# An antibody Fv against the Alistipes DUF4625 domain-containing protein

Target sequence: MKKWFLFLIFIACAIPSCELKEVGPEQTTFPVITDEGATIEDGGRVSSVQKVYVQANISNQYGAFYAQVKYDVKWTDKNGVEHTEQKSTNAYYFKATSDTVFYEAIIPAQKAGSTVYWLIVVTNENGLSSVTEAQQYSVYAI

Starting Fv: VH: QVQLQQSGDDLVKPGASVKLSCKASGYTFTNFSIDWIKQRPGQGLEWIGRIKPKNRNTYYNEIFKGKATLTVDISSSTAYIQLSSLSSEDSAVYFCARSRHQRLGLGYWGQGTSVTVSS VL: DIQMTQSPASLSASVGETVTITCRTSGDVDFFLAWYQQKQGKSPQLLVYNVYTLADGVPSRFSGSGSVTQYTLKISSLQPEDFGNYYCQHIAILTSTFGGGTKVEIK

The two are predicted to dock like this:
């Protein structure tokens, strides 16, 4: 049996605790990432001139507001010293169906010899975030 | 219901090795990484490393490279940490832990395994 | 790697007091920061993640705040069950680092 509750809209602004917000049947829950992927498989290899396209599929039931790809680029310099640079790129709305919102991002090409570790962060209008497990790829020279 | 059941406590001699286990249940083992954490008596938490069962990628705290080796047995849904060349500094409680689905932070913890290195 | 400096190392407080624990980071950790409570002889329990977000079942008297390199866990109106150790954690993609811990003791 499915029950739907109507929630009153309270907009109270006269007191310091004015934090009431509209609550609808969609619940104030976290975003749900239903699928994610890239133009390269986890553990795969790309060339130093290839961009990597990343997609996030998000349930339309729980909402999303924006998404980002967080990625770390690790490399070893000529002296054998390891470096890590922390980067991010925005994922942008691509399309939606009745069930799913699709976001797409591009990780720029990286220097040969780098390894890229990435994950997706999706944030809804209430500021709640969901994340994927990290994936990785390595970069070879042309 | 996610559970991480760790192996029983060990008393070991200096210079030996020990292998601790963390059996996972209540979820698809290959979908989540397992973290390992050390805590010496009366001391804070120290992150050792992480293993991703799906492809066995490992990530180590630099100070534990050469000391700790993380492995998994996918068929038994079990993660392992092997500690080598044991000394008194290795006497500690060792925890395994896992994140909640799509959340940052370690939401599920094993009960811990105490390792005591004695002469 | 990011270094995490937690302060104070210990504090004493009475039930009903409000206490604040600070975690200072050597670099910008964005919102990849979590807080844990550990009671004597037990496994740690996640309190807060993403700097601000309470984990399920955590009382609202706990709150997280901060940005860039300084982060704070606030415990309003301490209860008897809140005494114990608290740790911050930076959760990088490659690695993770815990702060040194803060022991909260009854006064």
């Amino acid at each position: 049996m499915k029950k739907w509750f109507l929630f009153l809209i309270f907009i109270a602004c006269a007191i310091p605790s004015c934090e009431l917000k509209e609550v609808g049947p969609e619940q104030t829950t976290f975003p749900v990432i239903t699928d994610e992927g890239a133009t390269i498989e986890d553990g795969g290899r790309v060339s130093s001139v290839q961009k990597v396209y990343v997609q996030a599929n998000i349930s339309n039931q729980y909402g999303a507001f924006y998404a980002q790809v967080k990625y770390d680029v690790k490399w070893t310099d000529k002296n054998g010293v390891e470096h890590t640079e922390q980067k991010s790129t925005n994922a942008y709305y691509f399309k939606a169906t009745s069930d799913t919102v699709f976001y797409e991002a591009i990780i720029p090409a990286q220097k040969a010899g780098s390894t890229v570790y990435w994950l997706i962060v999706v944030t809804n209008e209430n500021g709640l975030s969901s994340v994927t497990e990290a994936q990785q790829y390595s970069v070879y020279a042309i | 219901q996610v559970q991480l059941q760790q192996s029983g406590d060990d008393l070991v001699k200096p210079g030996a090795s020990v292998k601790l286990s963390c059996k996972a249940s209540g979820y698809t083992f290959t979908n989540f990484s397992i973290d390992w954490i050390k805590q010496r008596p009366g001391q804070g938490l120290e992150w050792i490393g992480r293993i991703k069962p799906k492809n066995r990628n490992t990530y180590y705290n630099e100070i534990f490279k050469g000391k700790a080796t993380l492995t998994v047995d996918i068929s038994s849904s079990t993660a392992y940490i092997q500690l080598s060349s044991l000394s008194s500094e290795d006497s500690a409680v060792y925890f395994c832990a896992r994140s909640r689905h799509q959340r940052l932070g370690l939401g599920y913890w094993g009960q811990g395994t105490s390792v005591t290195v004695s002469s | 790697d990011i270094q995490m400096t937690q302060s104070p190392a210990s504090l004493s407080a009475s039930v009903g007091e409000t206490v604040t624990i600070t975690c200072r980071t050597s670099g910008d950790v964005d919102f990849f920061l979590a807080w844990y409570q550990q009671k004597q002889g037990k496994s740690p329990q996640l309190l807060v993640y993403n700097v601000y977000t309470l984990a399920d079942g955590v009382p609202s008297r706990f709150s997280g705040s901060g940005s860039v390199t300084q982060y704070t866990l606030k415990i309003s109106s301490l209860q008897p069950e809140d005494f114990g150790n608290y740790y911050c954690q930076h959760i990088a993609i490659l690695t993770s680092t815990f702060g040194g811990g803060t022991k909260v003791e009854i006064k």

Every structure and binding outcome here comes from computation, not experiment. Numbering is sequential along each chain; H: and L: mark the antibody's heavy and light chains, and unprefixed residues are the target's.

## Heavy and light loops around Glu133 and Lys70

Round 1 pairs H:S33Y with H:Q102F. H:Ser33 hydrogen-bonds to Glu133, while H:Gln102 packs against Ile33 and Ser130 and hydrogen-bonds to the backbones of Ile33 and Val131. Might this variant be expected to bind more poorly than the starting Fv, our template?

Result: Yes, much poorer binding is expected. The Fv cannot be placed reliably. Aromatic rings may crowd these polar sites, though either substitution could be responsible.

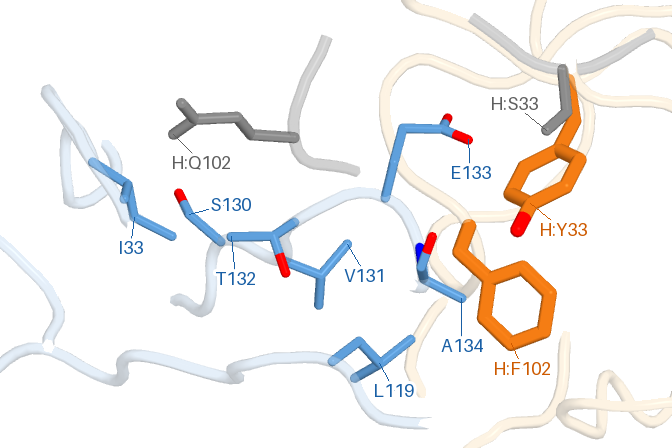
H:Q102F and H:S33Y overlaid on the template's pose near Ile33, Val131 and Glu133, with old side chains gray, new ones orange and target residues blue. Throughout, dashed lines are the polar contacts of just the one model drawn; the text counts only contacts that most of the models share.

Round 2 tries L:F32Y in CDR-L1, where the phenylalanine lies against Lys70 and Val121. Is the variant predicted to be worse at binding than the template?

Result: Yes, far worse. No dependable binding position emerges. Tyrosine adds only a hydroxyl, which may be costly to bury against a greasy surface.

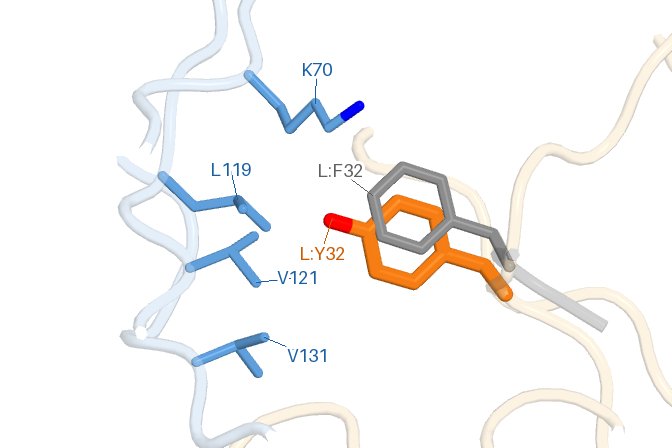
L:F32Y beside Lys70, Leu119, Val121 and Val131.

Round 3 makes L:Y52D in CDR-L2, replacing a tyrosine with no consistent target contact. Is the variant a weaker or stronger partner in the prediction?

Result: Stronger, it appears, and it becomes the template. The aspartate also makes no lasting contact, so the interface does not explain the gain.

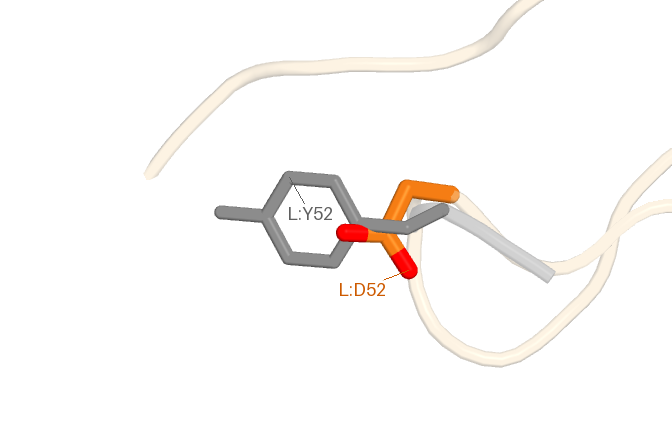
L:Y52D, with no target residue close enough to draw.

## CDR-H3 and the strand around Val131

Round 4 combines H:Q102V with L:D28Y. H:Gln102 hydrogen-bonds to the target's backbone, whereas L:Asp28 only grazes Gln86. Is the pair predicted to be deleterious to binding?

Result: Yes, severely. The modelled arrangement becomes uncertain. Valine cannot hydrogen-bond through its side chain, a plausible cause, but the light-chain tyrosine may contribute too.

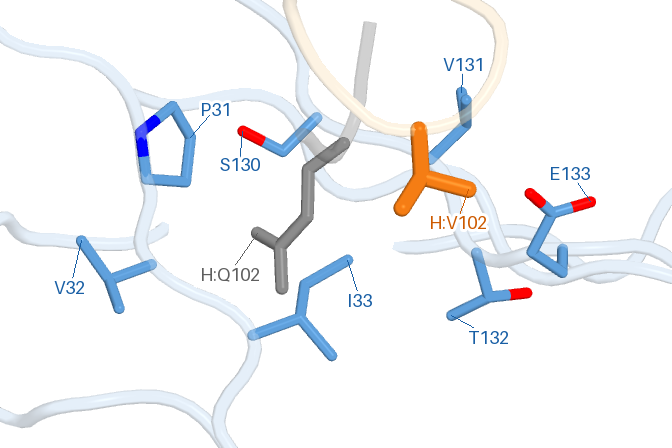
H:Q102V near Ile33, Ser130 and Val131.

Round 5 tests H:Q102G alone, removing the side chain that reaches Ile33 and Ser130. Is it correct to say this variant outperforms the template in predicted binding?

Result: Incorrect; it underperforms by a wide margin. Again the complex is poorly defined. Glycine, valine and phenylalanine all lack glutamine's amide, suggesting that its hydrogen bond to Ile33 helps anchor the loop. Glycine may also make the loop floppier.

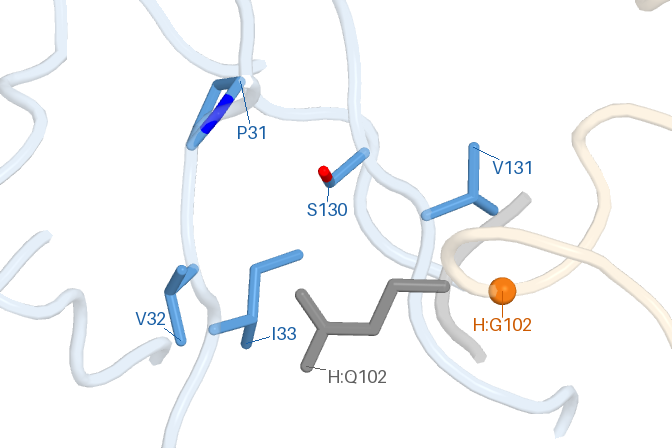
H:Q102G near Ile33, Ser130 and Val131.

Round 6 introduces H:L104F, where the leucine rests on Val131. Might the variant be expected to bind more poorly?

Result: Yes, far poorer binding is expected. The phenylalanine keeps Val131 and reaches Leu119, so extra contact is no guarantee of improvement. The contacts leave the loss unexplained, though a rigid ring may fit less comfortably than leucine.

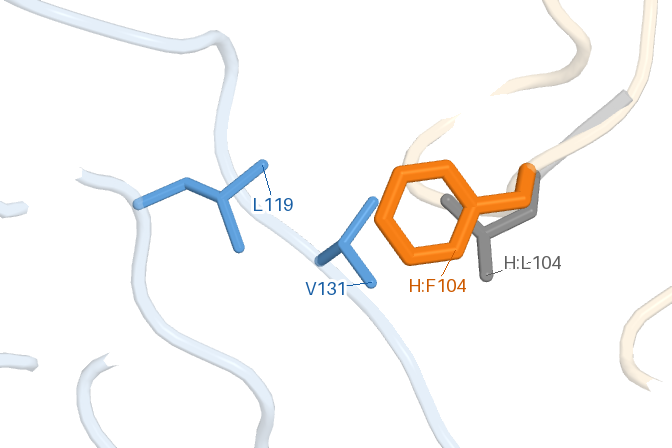
H:L104F beside Leu119 and Val131, with the old binder overlaid on the new pose.

Round 7 couples H:L104F, at the Val131 contact, with L:I93V. In CDR-L3, L:Ile93 nestles against Lys70, Tyr71, Asp72, Tyr117 and Leu119. Is this variant computed to bind worse than the template?

Result: Yes, much worse. It has no trustworthy placement. Valine might leave a gap, but H:L104F is already damaging alone, so we learn only that valine does not rescue it.

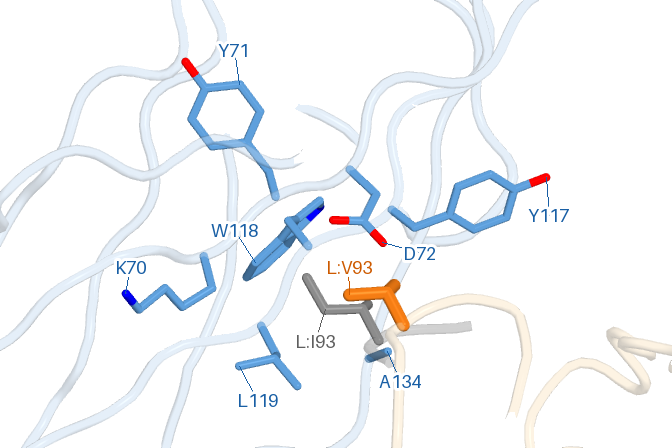
L:I93V overlaid on the template's pose among Lys70, Asp72, Tyr117 and Leu119.

## CDR-H1 and CDR-H2 near Glu133 and Gln136

Round 8 brings together H:F32H and H:N57Y. H:Phe32 just brushes Glu133, and H:Asn57 hydrogen-bonds to Gln136. Is the variant modelled as a weaker or stronger partner?

Result: Stronger, it appears, and both substitutions join the template. H:Tyr57 trades the hydrogen bond for packing against Gly43 and Gln136. H:His32 stays marginal, but the neighboring H:Ser33 gains a backbone hydrogen bond to Glu133. A flat ring plausibly suits the surface at a glycine, although the credit cannot be divided.

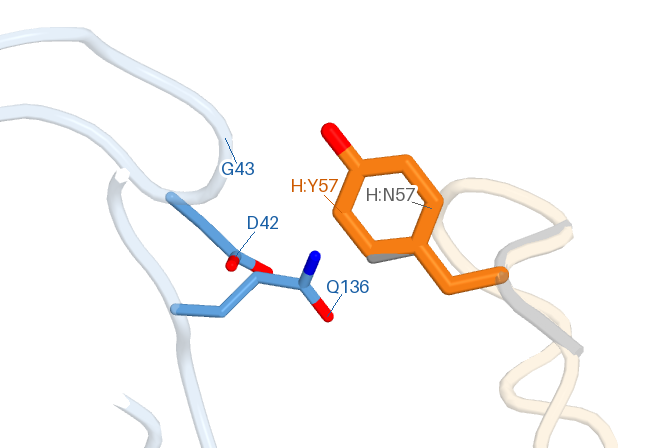
H:N57Y near Asp42, Gly43 and Gln136, with the old binder overlaid on the new pose.

Round 9 turns to H:Y59N. This tyrosine leans on Tyr117 and hydrogen-bonds to Gln136. Is the substitution predicted to be deleterious?

Result: No, it is roughly neutral, and the template keeps its tyrosine. Asparagine loses the hydrogen bond and only skims Tyr117. These contacts seem dispensable, perhaps because H:Tyr57 also covers Gln136.

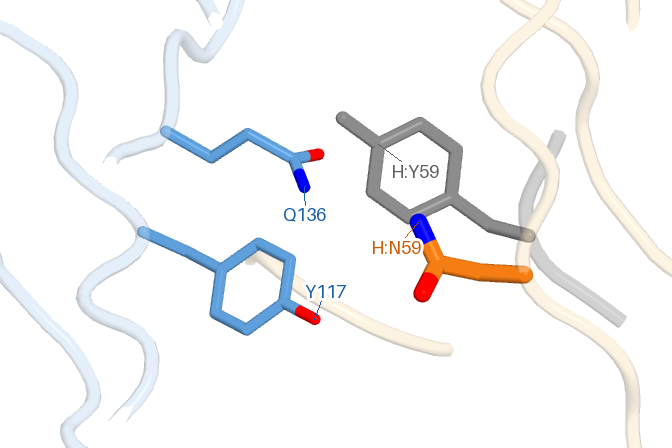
H:Y59N beside Tyr117 and Gln136.

## CDR-L2, CDR-L3 and neighboring CDR-H3

Round 10 makes L:N50L and L:T53I. L:Asn50 lightly touches Ser129, and L:Thr53 sits against Phe30. Is it correct to say the variant outperforms the template in modelled binding?

Result: Incorrect; it falls far behind. L:Leu50 packs against Ser129 and L:Ile53 against Leu128, but position 53 gives up Phe30 and L:Phe31 loses Lys70. The greasier pair may shift the light chain unfavorably; neither is tested alone.

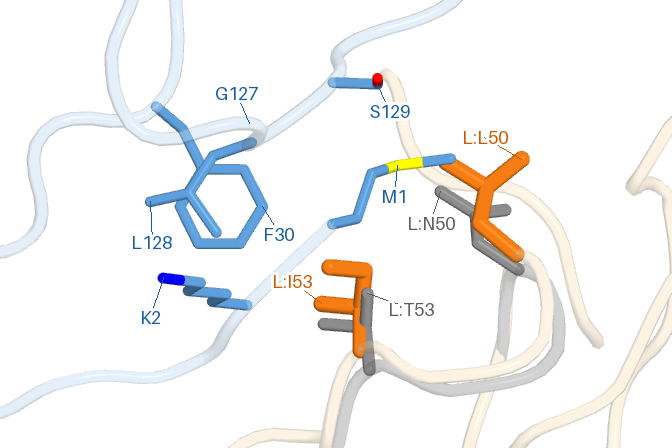
L:T53I and L:N50L near Phe30, Gly127, Leu128 and Ser129.

Round 11 pairs H:R103Q with L:L94F. H:Arg103 packs against Phe30 and hydrogen-bonds to Ser130, while L:Leu94 contacts Tyr117. Might the variant be expected to bind more poorly?

Result: No; binding should be similar, and the template stands. H:Gln103 merely grazes Val131. L:Phe94 spreads across Asp72, Lys74, Thr84 and Tyr117, and L:Ile93 picks up Trp118. A gain may offset a loss, or both substitutions may matter little.

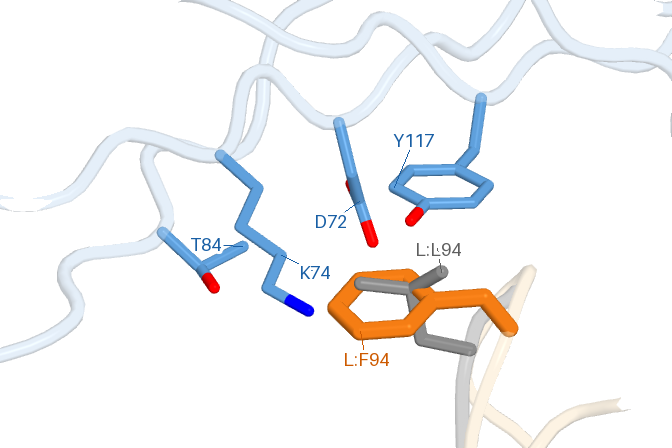
L:L94F among Asp72, Lys74, Thr84 and Tyr117.

Round 12 tries L:A92Y, at an alanine that scarcely reaches Gln86. Is the variant predicted to bind worse than the template?

Result: No, they are comparable, so alanine stays. The tyrosine packs against Lys70, Asp72 and Gln86 and hydrogen-bonds to Asp72. Meanwhile L:Phe31 loses Lys70, and L:Ile93 exchanges Tyr71 and Asp72 for Trp118. The new ring seems to take over its neighbors' contacts for little net gain.

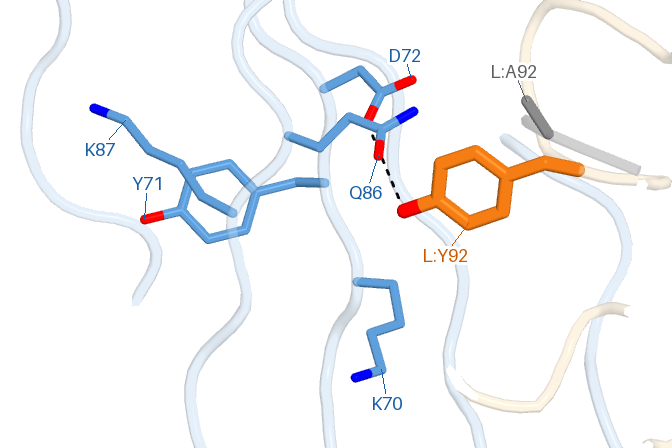
L:A92Y beside Lys70, Asp72 and Gln86.

## The heavy-chain loops and the Tyr117 patch

Round 13 combines H:Y57N with L:L94F. H:Tyr57 covers Gly43 and Gln136, and L:Leu94 rests on Tyr117. Is the variant a weaker or stronger partner by computation?

Result: Much weaker, it appears. Its position on the target is unresolved. Since L:L94F is tolerated in round 11, suspicion falls on losing H:Tyr57, consistent with round 8. However, L:Phe94 has a different companion here, so the cause is not isolated.

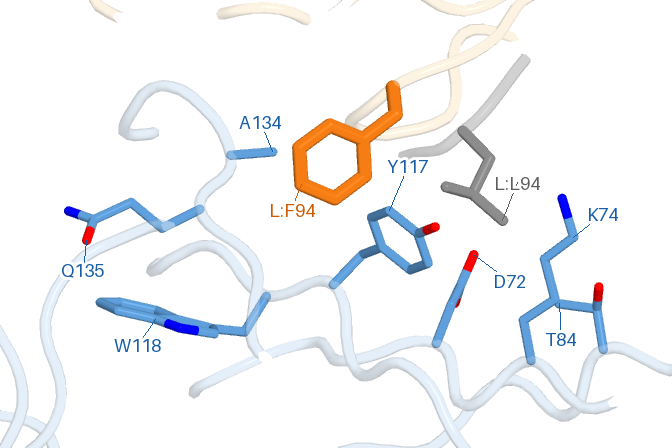
L:L94F overlaid on the template's pose near Asp72, Lys74, Thr84 and Tyr117.

Round 14 makes H:N31S and H:G105E. H:Asn31 has only a glancing contact with Glu133, and H:Gly105 has no persistent one. Is the pair predicted to be deleterious?

Result: No; it is advantageous, and both substitutions are kept. H:Ser31 still only brushes Glu133, and H:Glu105 makes no steady contact. Elsewhere, H:Lys52 gains packing against Glu133 and H:Leu104 against Leu119, while H:Arg103 leaves Phe30 and Ser130 to hydrogen-bond with the Ser129 backbone. The effect looks indirect, perhaps a reshaping of the loops by either substitution.

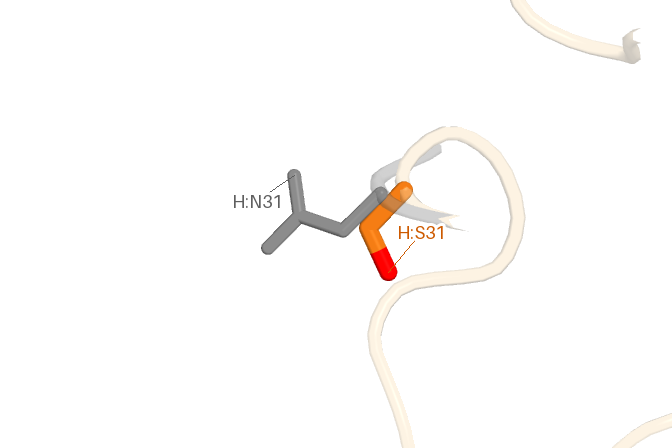
H:N31S, with no target residue near enough to draw.

## The whole interface

The best design carries L:Y52D, H:F32H, H:N57Y, H:N31S and H:G105E. It is predicted to bind far better than the starting Fv, with a confidently modelled interface.

Final Fv: VH: QVQLQQSGDDLVKPGASVKLSCKASGYTFTSHSIDWIKQRPGQGLEWIGRIKPKNRYTYYNEIFKGKATLTVDISSSTAYIQLSSLSSEDSAVYFCARSRHQRLELGYWGQGTSVTVSS VL: DIQMTQSPASLSASVGETVTITCRTSGDVDFFLAWYQQKQGKSPQLLVYNVDTLADGVPSRFSGSGSVTQYTLKISSLQPEDFGNYYCQHIAILTSTFGGGTKVEIK

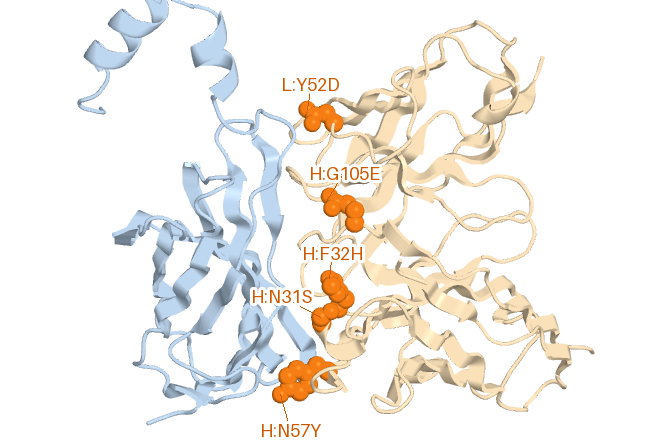
The whole final complex, with the target pale blue, the binder pale orange and side chains that differ from the start as orange spheres.

The predictions favor a binder that keeps glutamine at H:102, hydrogen-bonding to the backbones of Ile33 and Val131. Beside it, the hydrophobic patch of Leu119, Val121 and Val131 prefers leucine to phenylalanine at H:104, and phenylalanine to tyrosine at L:32. L:Ile93 extends this packing toward Tyr117, though its importance is not tested separately.

Around that center, the modelled complex matches charges and hydrogen bonds: H:Lys52 and H:Asn55 meet Asp42, H:Ser33 meets Glu133, and L:Asp30 meets Lys70. An aromatic ring at H:57 appears to suit Gly43 and Gln136. H:59 and L:92 are more forgiving, and polar or acidic substitutions at the margins accompany the predicted gains.

The predictions argue against removing the H:102 amide, enlarging the residues on the hydrophobic patch, or making L:50 and L:53 hydrophobic together. Here, a side chain that touches more of the target does not necessarily improve predicted binding.